# Designing a nanobody against the TonB C-terminal domain

The target is the C-terminal region of TonB from Epilithonimonas.

Target sequence: MKKILLLFVLLFSVTAFSQEKNENEVFEAVDKAATFEGGISSFRNEFAKNVDTKKVQGKGTFRTVMTFVVEKDGTISELKANGENQSFNEQAVKAMKKIKTKWSPAKKDGTTVRSRFKFPAAINI

Starting nanobody, numbered sequentially along the chain: EVQLVESGGGLVQPGGSLRLSCTTSTSNFRKMPQGWYRQAPGKQRELVASIFKKRILFYADSMKGRFTISRDNARNTVFLEMNNLTTEDTAVYYCNAVVFKGGDGFVDYWGQGTQVTVSS

Predicted starting complex, target first:
Amino acid sequence: MKKILLLFVLLFSVTAFSQEKNENEVFEAVDKAATFEGGISSFRNEFAKNVDTKKVQGKGTFRTVMTFVVEKDGTISELKANGENQSFNEQAVKAMKKIKTKWSPAKKDGTTVRSRFKFPAAINI
Amino acid sequence: EVQLVESGGGLVQPGGSLRLSCTTSTSNFRKMPQGWYRQAPGKQRELVASIFKKRILFYADSMKGRFTISRDNARNTVFLEMNNLTTEDTAVYYCNAVVFKGGDGFVDYWGQGTQVTVSS
Repeated sequence: MKKILLLFVLLFSVTAFSQEKNENEVFEAVDKAATFEGGISSFRNEFAKNVDTKKVQGKGTFRTVMTFVVEKDGTISELKANGENQSFNEQAVKAMKKIKTKWSPAKKDGTTVRSRFKFPAAINI
Repeated sequence: EVQLVESGGGLVQPGGSLRLSCTTSTSNFRKMPQGWYRQAPGKQRELVASIFKKRILFYADSMKGRFTISRDNARNTVFLEMNNLTTEDTAVYYCNAVVFKGGDGFVDYWGQGTQVTVSS
């Protein structure tokens, strides 16, 4: 009786781990890309409106590339900004977090999936 | 109500440069997002560059630092400096301006377009 119960627990655990791993996959290539309501131009405008340019230090033109995951529910996660100006990176992340509009998530083989999105921007200060 | 007038297009050899200009007829020029888009034959219109309040800039990755967008608020003019042109840059280039409607809408205004042709 105890050995049979232990076997069922082991089988259930293996199945659960396998399903969780597949559900957490982030796709780089998809059939239908994630979209923002009103399109990417609306997303750019929302981002630009939210940047606090007064808190960016330095002079000149600085670039950043934001990367994030569009989740299956249209929220974003794993938001990072990589660029030469750290204060701009910080303000870019803050500007992104102020955007309340949800994304429509990506699809692959007819299924809603997690996908990575790349968003480059620059600032003149 | 918003009118956009493009100029500066034309024929240029590969490796050449062009400067596109877009003059806007509105008093609200300084607050409007503006940009340049292009459409090559058989392709969809794509972003080239856009600018918000002289400070926040967006460029398509395919431009790779060859193109620069700027604004002159005193002249109500947006510029696109285009360097190291190749035949892949051949397209109609459109000036764009965006007006934020109250609440949750945006209205795009487009110029008539200016042809850029890069050919030997």

All structures and binding effects here are computed predictions that experiments would have to confirm.

## 1. How does the nanobody fare with F52->Y and K54->N in CDR2?

Prediction: It ranks far worse than the starting design. Binder F52 originally lies against A48 and K49 on a target helix, while binder K54 only grazes target N124. The candidate has no reliable binding pose, and the two mutations' effects cannot be separated here.

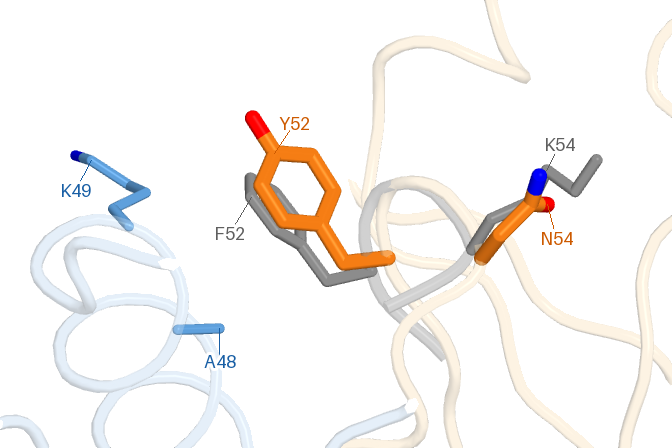
F52->Y and K54->N overlaid on the earlier pose near target A48 and K49, with old side chains gray, new ones orange and target residues blue. These views use one predicted model apiece and draw its polar contacts as dashes; the text counts only contacts that most of the models share.

## 2. What if M32->L in CDR1 accompanies F52->Y and K54->N?

Prediction: This candidate also ranks far worse than the start. Binder M32 has no lasting target contact, and swapping it for branched leucine does not restore a dependable pose.

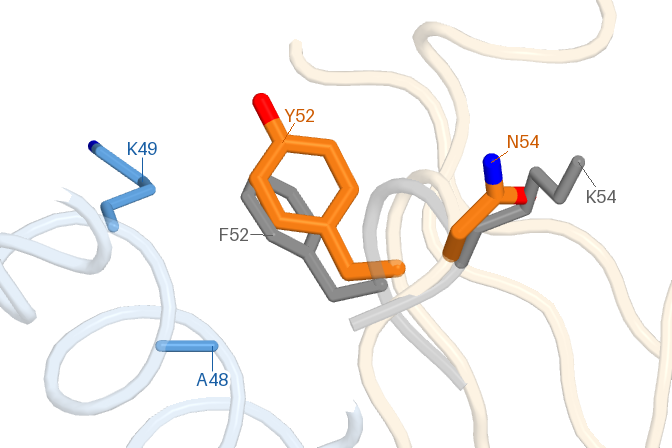
F52->Y and K54->N overlaid on the earlier pose beside target A48 and K49.

## 3. What comes of pairing Q34->V in CDR1 with K54->N?

Prediction: The pair ranks far worse, with no trustworthy pose. Binder Q34 makes no consistent target contact and K54 hardly any, so the contacts leave the drop unexplained.

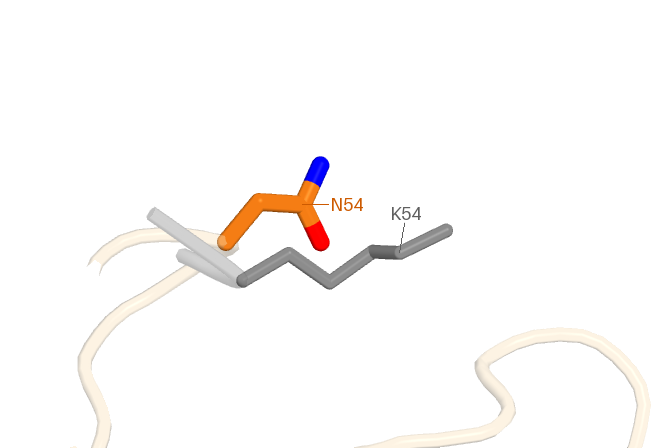
K54->N overlaid on the earlier pose, with no target residue close enough to draw.

## 4. How do R55->K, L57->I and F58->Y in CDR2 compare with the start?

Prediction: Together they rank far worse. Binder R55 and L57 form backbone hydrogen bonds with target strand residues N124 and A122, and binder F58 nestles among target R44, F47, A48, F119 and A121. The pose becomes uncertain, perhaps because a tyrosine hydroxyl suits this largely nonpolar patch poorly.

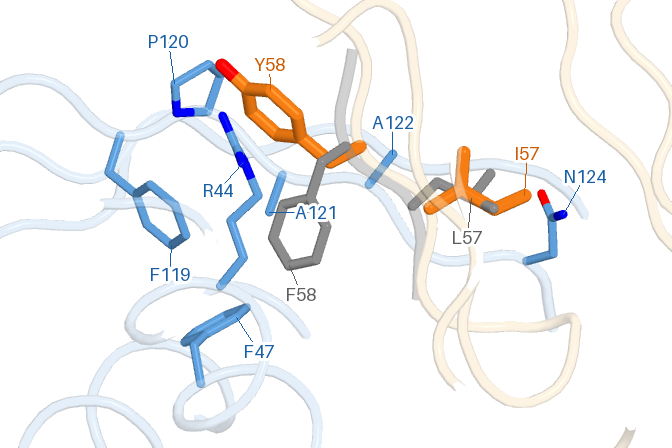
F58->Y and L57->I overlaid on the earlier pose near target R44, F47, F119, A121 and A122.

## 5. Where do P33->N in CDR1 and Y59->E in CDR2 leave the design?

Prediction: They leave it ranking far worse. Binder P33 rests on target N45, and binder Y59 brushes target R63 and P120. Losing proline's rigidity or tyrosine's ring could explain why no convincing pose remains.

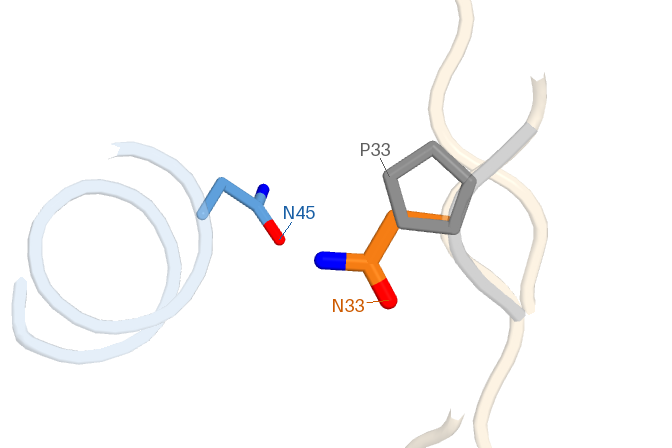
P33->N overlaid on the earlier pose next to target N45.

## 6. What does F52->Y do alone?

Prediction: Against the start, it ranks far worse. One hydroxyl added to the binder ring beside target A48 and K49 is enough to leave the pose unresolved. The ring's placement in this particular design may not accommodate it.

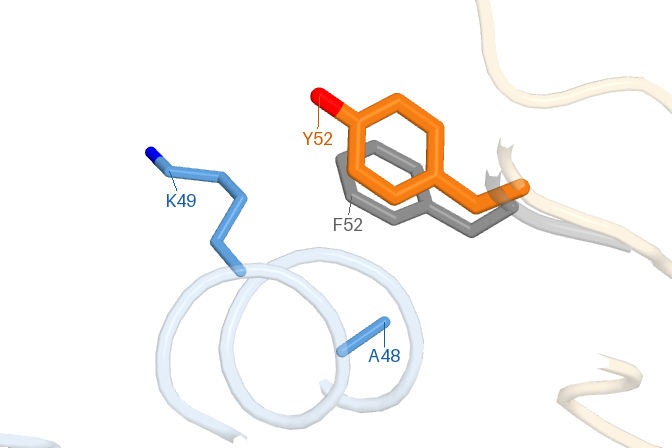
F52->Y overlaid on the earlier pose by target A48 and K49.

## 7. What follows from Y59->F in CDR2 and F100->M in CDR3?

Prediction: The candidate ranks far worse and lacks a credible pose. Binder Y59 is peripheral, whereas binder F100 covers target N45 and K49. Flexible methionine may replace that flat ring poorly, though neither mutation is tested alone.

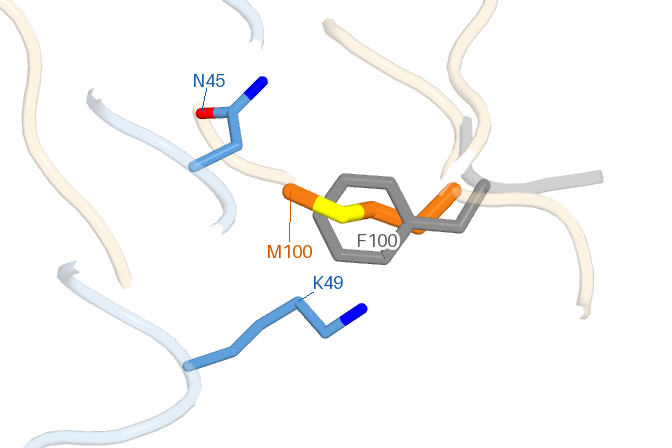
F100->M overlaid on the earlier pose near target N45 and K49.

## 8. How does the design respond to I56->F and L57->N in CDR2?

Prediction: It ranks far worse. Binder I56 fits among target A48, V51 and I123, and binder L57 lies on target A122. A bulkier ring and a polar amide may mismatch these nonpolar surfaces, and no reliable pose emerges.

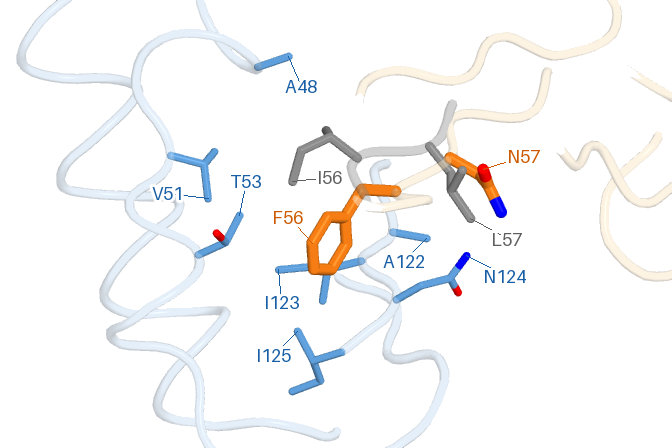
I56->F and L57->N overlaid on the earlier pose near target A48, V51, A122 and I123.

## 9. What happens with R55->G in CDR2 and K101->L in CDR3?

Prediction: This candidate ranks far better and becomes the best design so far, carrying both mutations forward. Binder G55 gives up arginine's contact with target T53 but keeps the backbone hydrogen bond to target N124. Binder position 101 has no persistent contact before or after.

Elsewhere, binder F52 leaves target K49 and gains R44 and N45, and binder Y37 forms a hydrogen bond to target R44. Binder L47 and F58 lose target R44 and A48, respectively. Glycine's backbone freedom may let CDR2 settle differently, but neither mutation can claim sole credit.

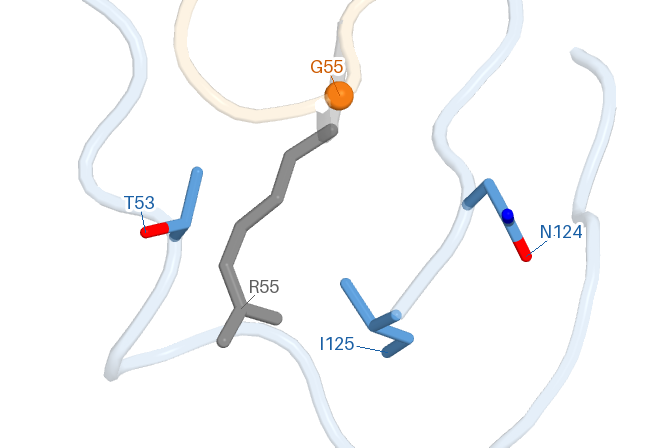
R55->G beside target T53, N124 and I125.

## 10. What is the effect of L57->A and F58->E in CDR2 with F106->Y in CDR3?

Prediction: The trio ranks far worse than candidate 9, without a dependable pose. Binder F106 had touched target S41. In CDR2, alanine offers less cover for target A122, and glutamate puts a charge where the ring met target F47, F119 and A121. Nearby target R44 seemingly cannot compensate.

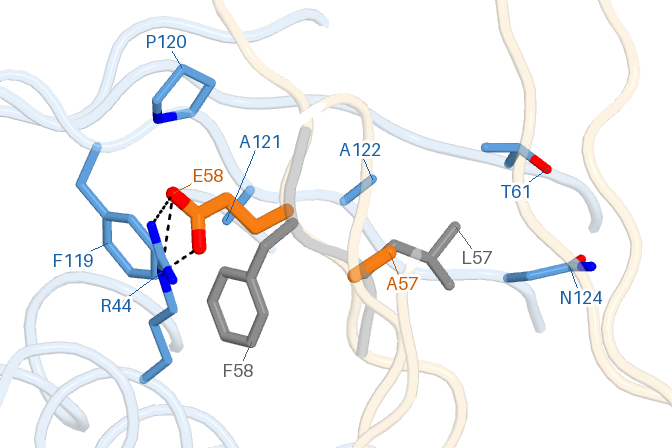
F58->E and L57->A near target R44, F119, A121 and A122.

## 11. How do F52->Q and F58->D in CDR2 fare with F100->N in CDR3?

Prediction: They rank far worse. The three binder rings had covered the target helix from S41 to A48, with F58 also reaching the strand. Smaller polar side chains probably bury too little surface to hold a defined pose.

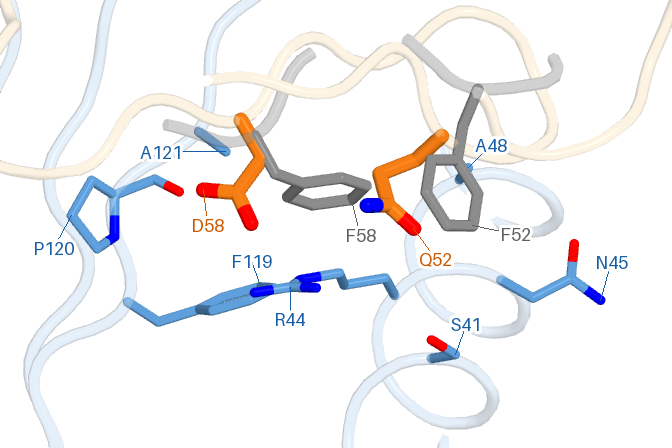
F58->D and F52->Q overlaid on the earlier pose near target R44, N45, A48 and F119.

## 12. What does F52->Y do when added to candidate 9?

Prediction: Here it ranks better and joins the best design so far. Binder Y52 keeps phenylalanine's contacts with target R44, N45 and A48, while binder F106 picks up target G39. The same mutation ranked far worse in candidate 6, so context matters: the ring's shifted seat may now leave room for a hydroxyl.

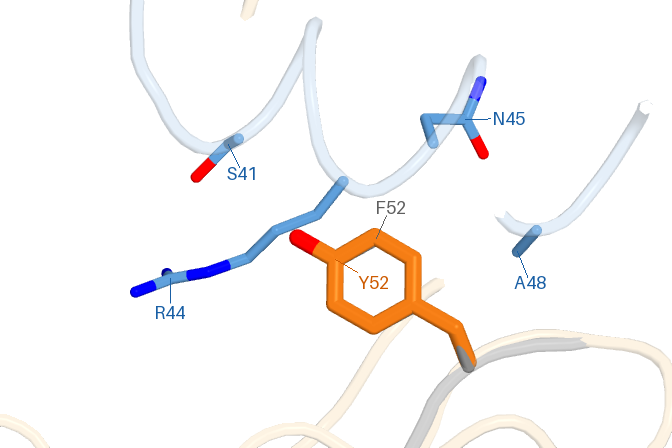
F52->Y among target S41, R44, N45 and A48.

## 13. What results from K53->N and I56->N in CDR2?

Prediction: The result ranks far worse than candidate 12, and its pose is unreliable. Binder K53 had lain along target A48 and K49, and binder I56 against target F47, A48, V51 and I123. Short, polar asparagine likely replaces neither hydrocarbon surface well.

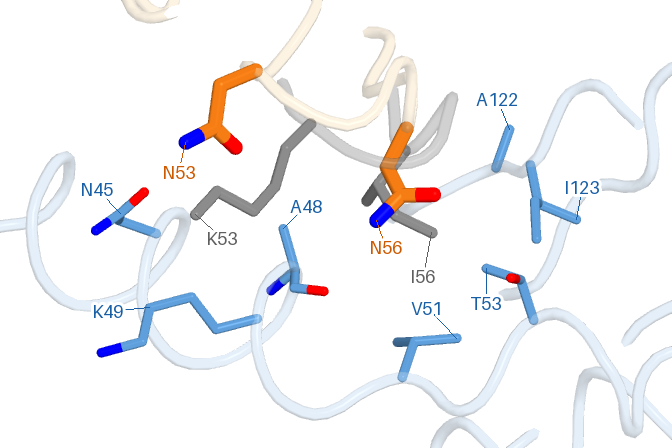
I56->N and K53->N overlaid on the earlier pose near target A48, K49, V51 and I123.

## 14. How does N28->L in CDR1 combine with K53->R and K54->N in CDR2?

Prediction: The combination ranks worse. Binder position 28 stays out of steady contact, and R53 loses lysine's hold on target A48 and K49. Binder K54, which by now hydrogen-bonds to the backbone of target K49 and V51 and touches T53, gives way to an asparagine bonding only to target A48's backbone. Either CDR2 loss could contribute.

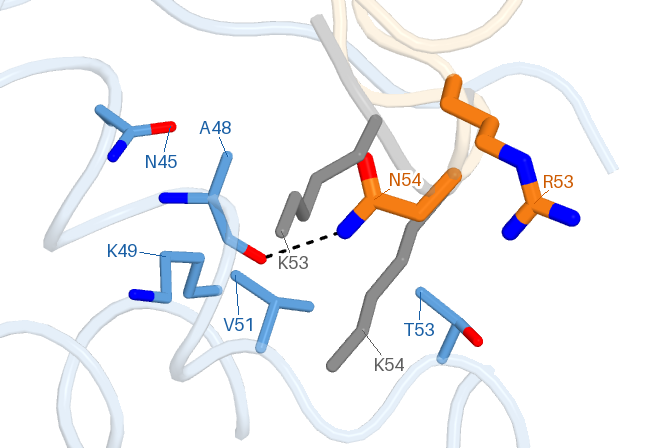
K54->N and K53->R near target A48, K49, V51 and T53.

## 15. What about F29->S in CDR1 with D104->G and F106->L in CDR3?

Prediction: This set ranks better, and all three mutations enter the best design so far. Binder position 29 makes no stable contact either way, and G104 skims target G38 where aspartate skimmed G38 and S42. Binder L106 only brushes target G38, S41 and S42, whereas phenylalanine sat against G39 and S41. Binder Y37 also loses its bond to target R44, so the contacts do not explain the gain.

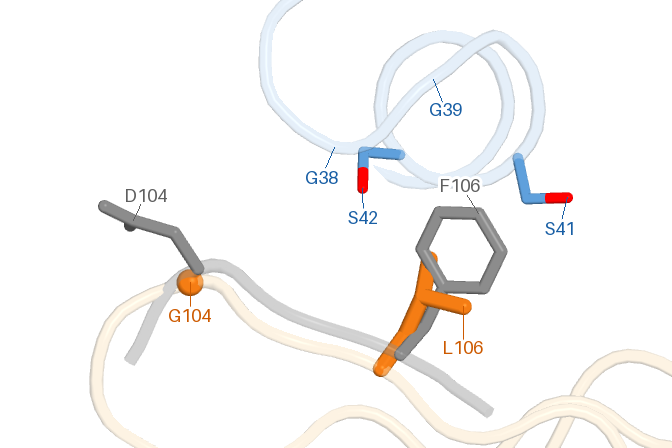
F106->L and D104->G near target G38, G39, S41 and S42.

## 16. Where does P33->L in CDR1 with K54->N rank?

Prediction: It ranks worse than candidate 15. Binder L33 reaches target R44, where proline grazed N45, and binder N54 again trades lysine's backbone partners for target A48. Binder Y52 gains a hydrogen bond to target N45 and contact with K49, but loses its packing on R44 and N45 and its hydrogen bond to S41's backbone. The new contacts apparently do not offset the losses.

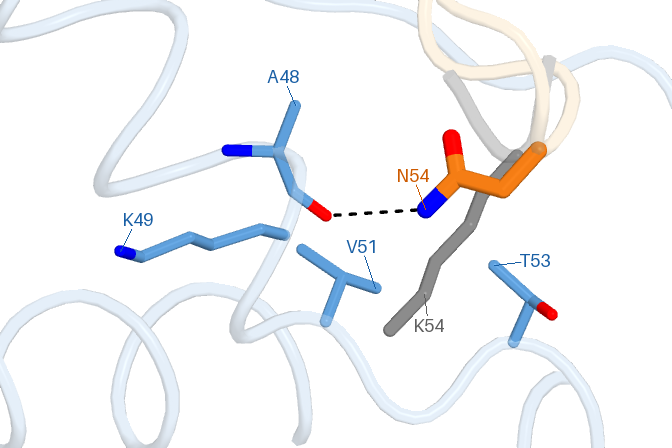
K54->N beside target A48, K49, V51 and T53.

## 17. How do N28->L and K54->N fare on candidate 15?

Prediction: The pair ranks worse. Binder L28 finds no regular partner, while binder N54 bonds to target A48's backbone and lacks lysine's contact with T53. Binder Y52 loses target S41 and R44, suggesting that the loop shifts.

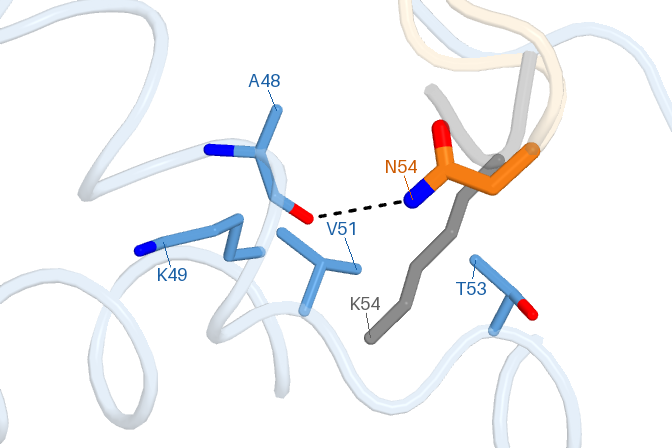
K54->N with target A48, K49, V51 and T53.

## 18. What does K54->N do by itself?

Prediction: Alone, it ranks worse than candidate 15. Binder N54 keeps target T53 but hydrogen-bonds to A48's backbone instead of K49 and V51. Despite gains elsewhere, such as binder I56 reaching target F88, binder Y52 loses its bond to target S41 and binder K53 loses target A48 and K49. Lysine's length and charge plausibly suit the free backbone carbonyls at the helix end.

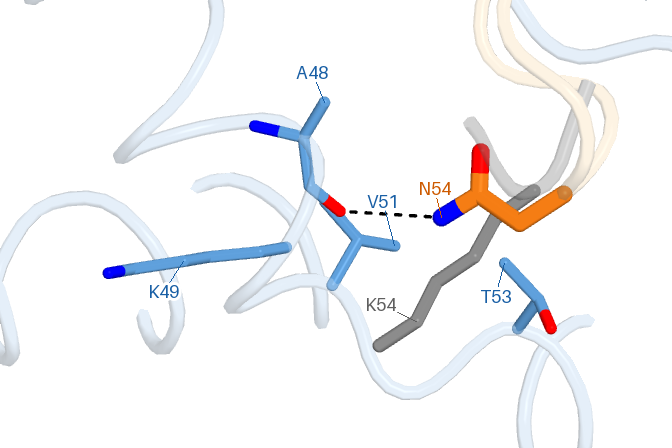
K54->N near target A48, K49, V51 and T53.

## The resulting design

Candidate 15 is the overall best, ranking far better than the start with a confidently predicted interface. It carries F29->S, F52->Y, R55->G, K101->L, D104->G and F106->L.

Final sequence: EVQLVESGGGLVQPGGSLRLSCTTSTSNSRKMPQGWYRQAPGKQRELVASIYKKGILFYADSMKGRFTISRDNARNTVFLEMNNLTTEDTAVYYCNAVVFLGGGGLVDYWGQGTQVTVSS

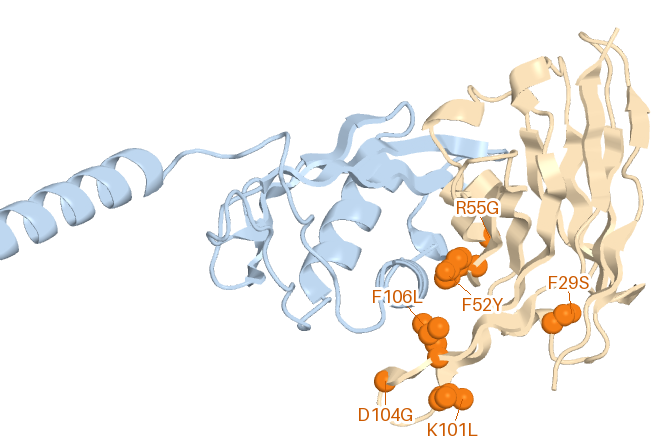
The final complex, with the target pale blue, the binder pale orange and side chains that differ from the start as orange spheres.

## What this target wants

The predictions favor a binder whose CDR2 spans the target's helix and neighboring strand. Binder G55 and L57 pair with the backbone of target N124 and A122. Nonpolar I56 and aromatic F58 cover the patch formed by target F47, A48, V51, F119, A121 and I123.

Along the helix, they favor binder rings at 52 and 100 over target S41 to A48. Tyrosine at 52, which hydrogen-bonds to target S41's backbone in the final model, is preferred only once G55 and L101 are present. Binder positions 53 and 54 suit long lysines, one lying along target A48 and K49 and the other bonding to the backbone of K49 and V51.

The predictions argue against asparagine at binder position 54. They also disfavor polar or charged replacements at 56 to 58 and losing the ring at 100, although those mutations were tested only in combinations.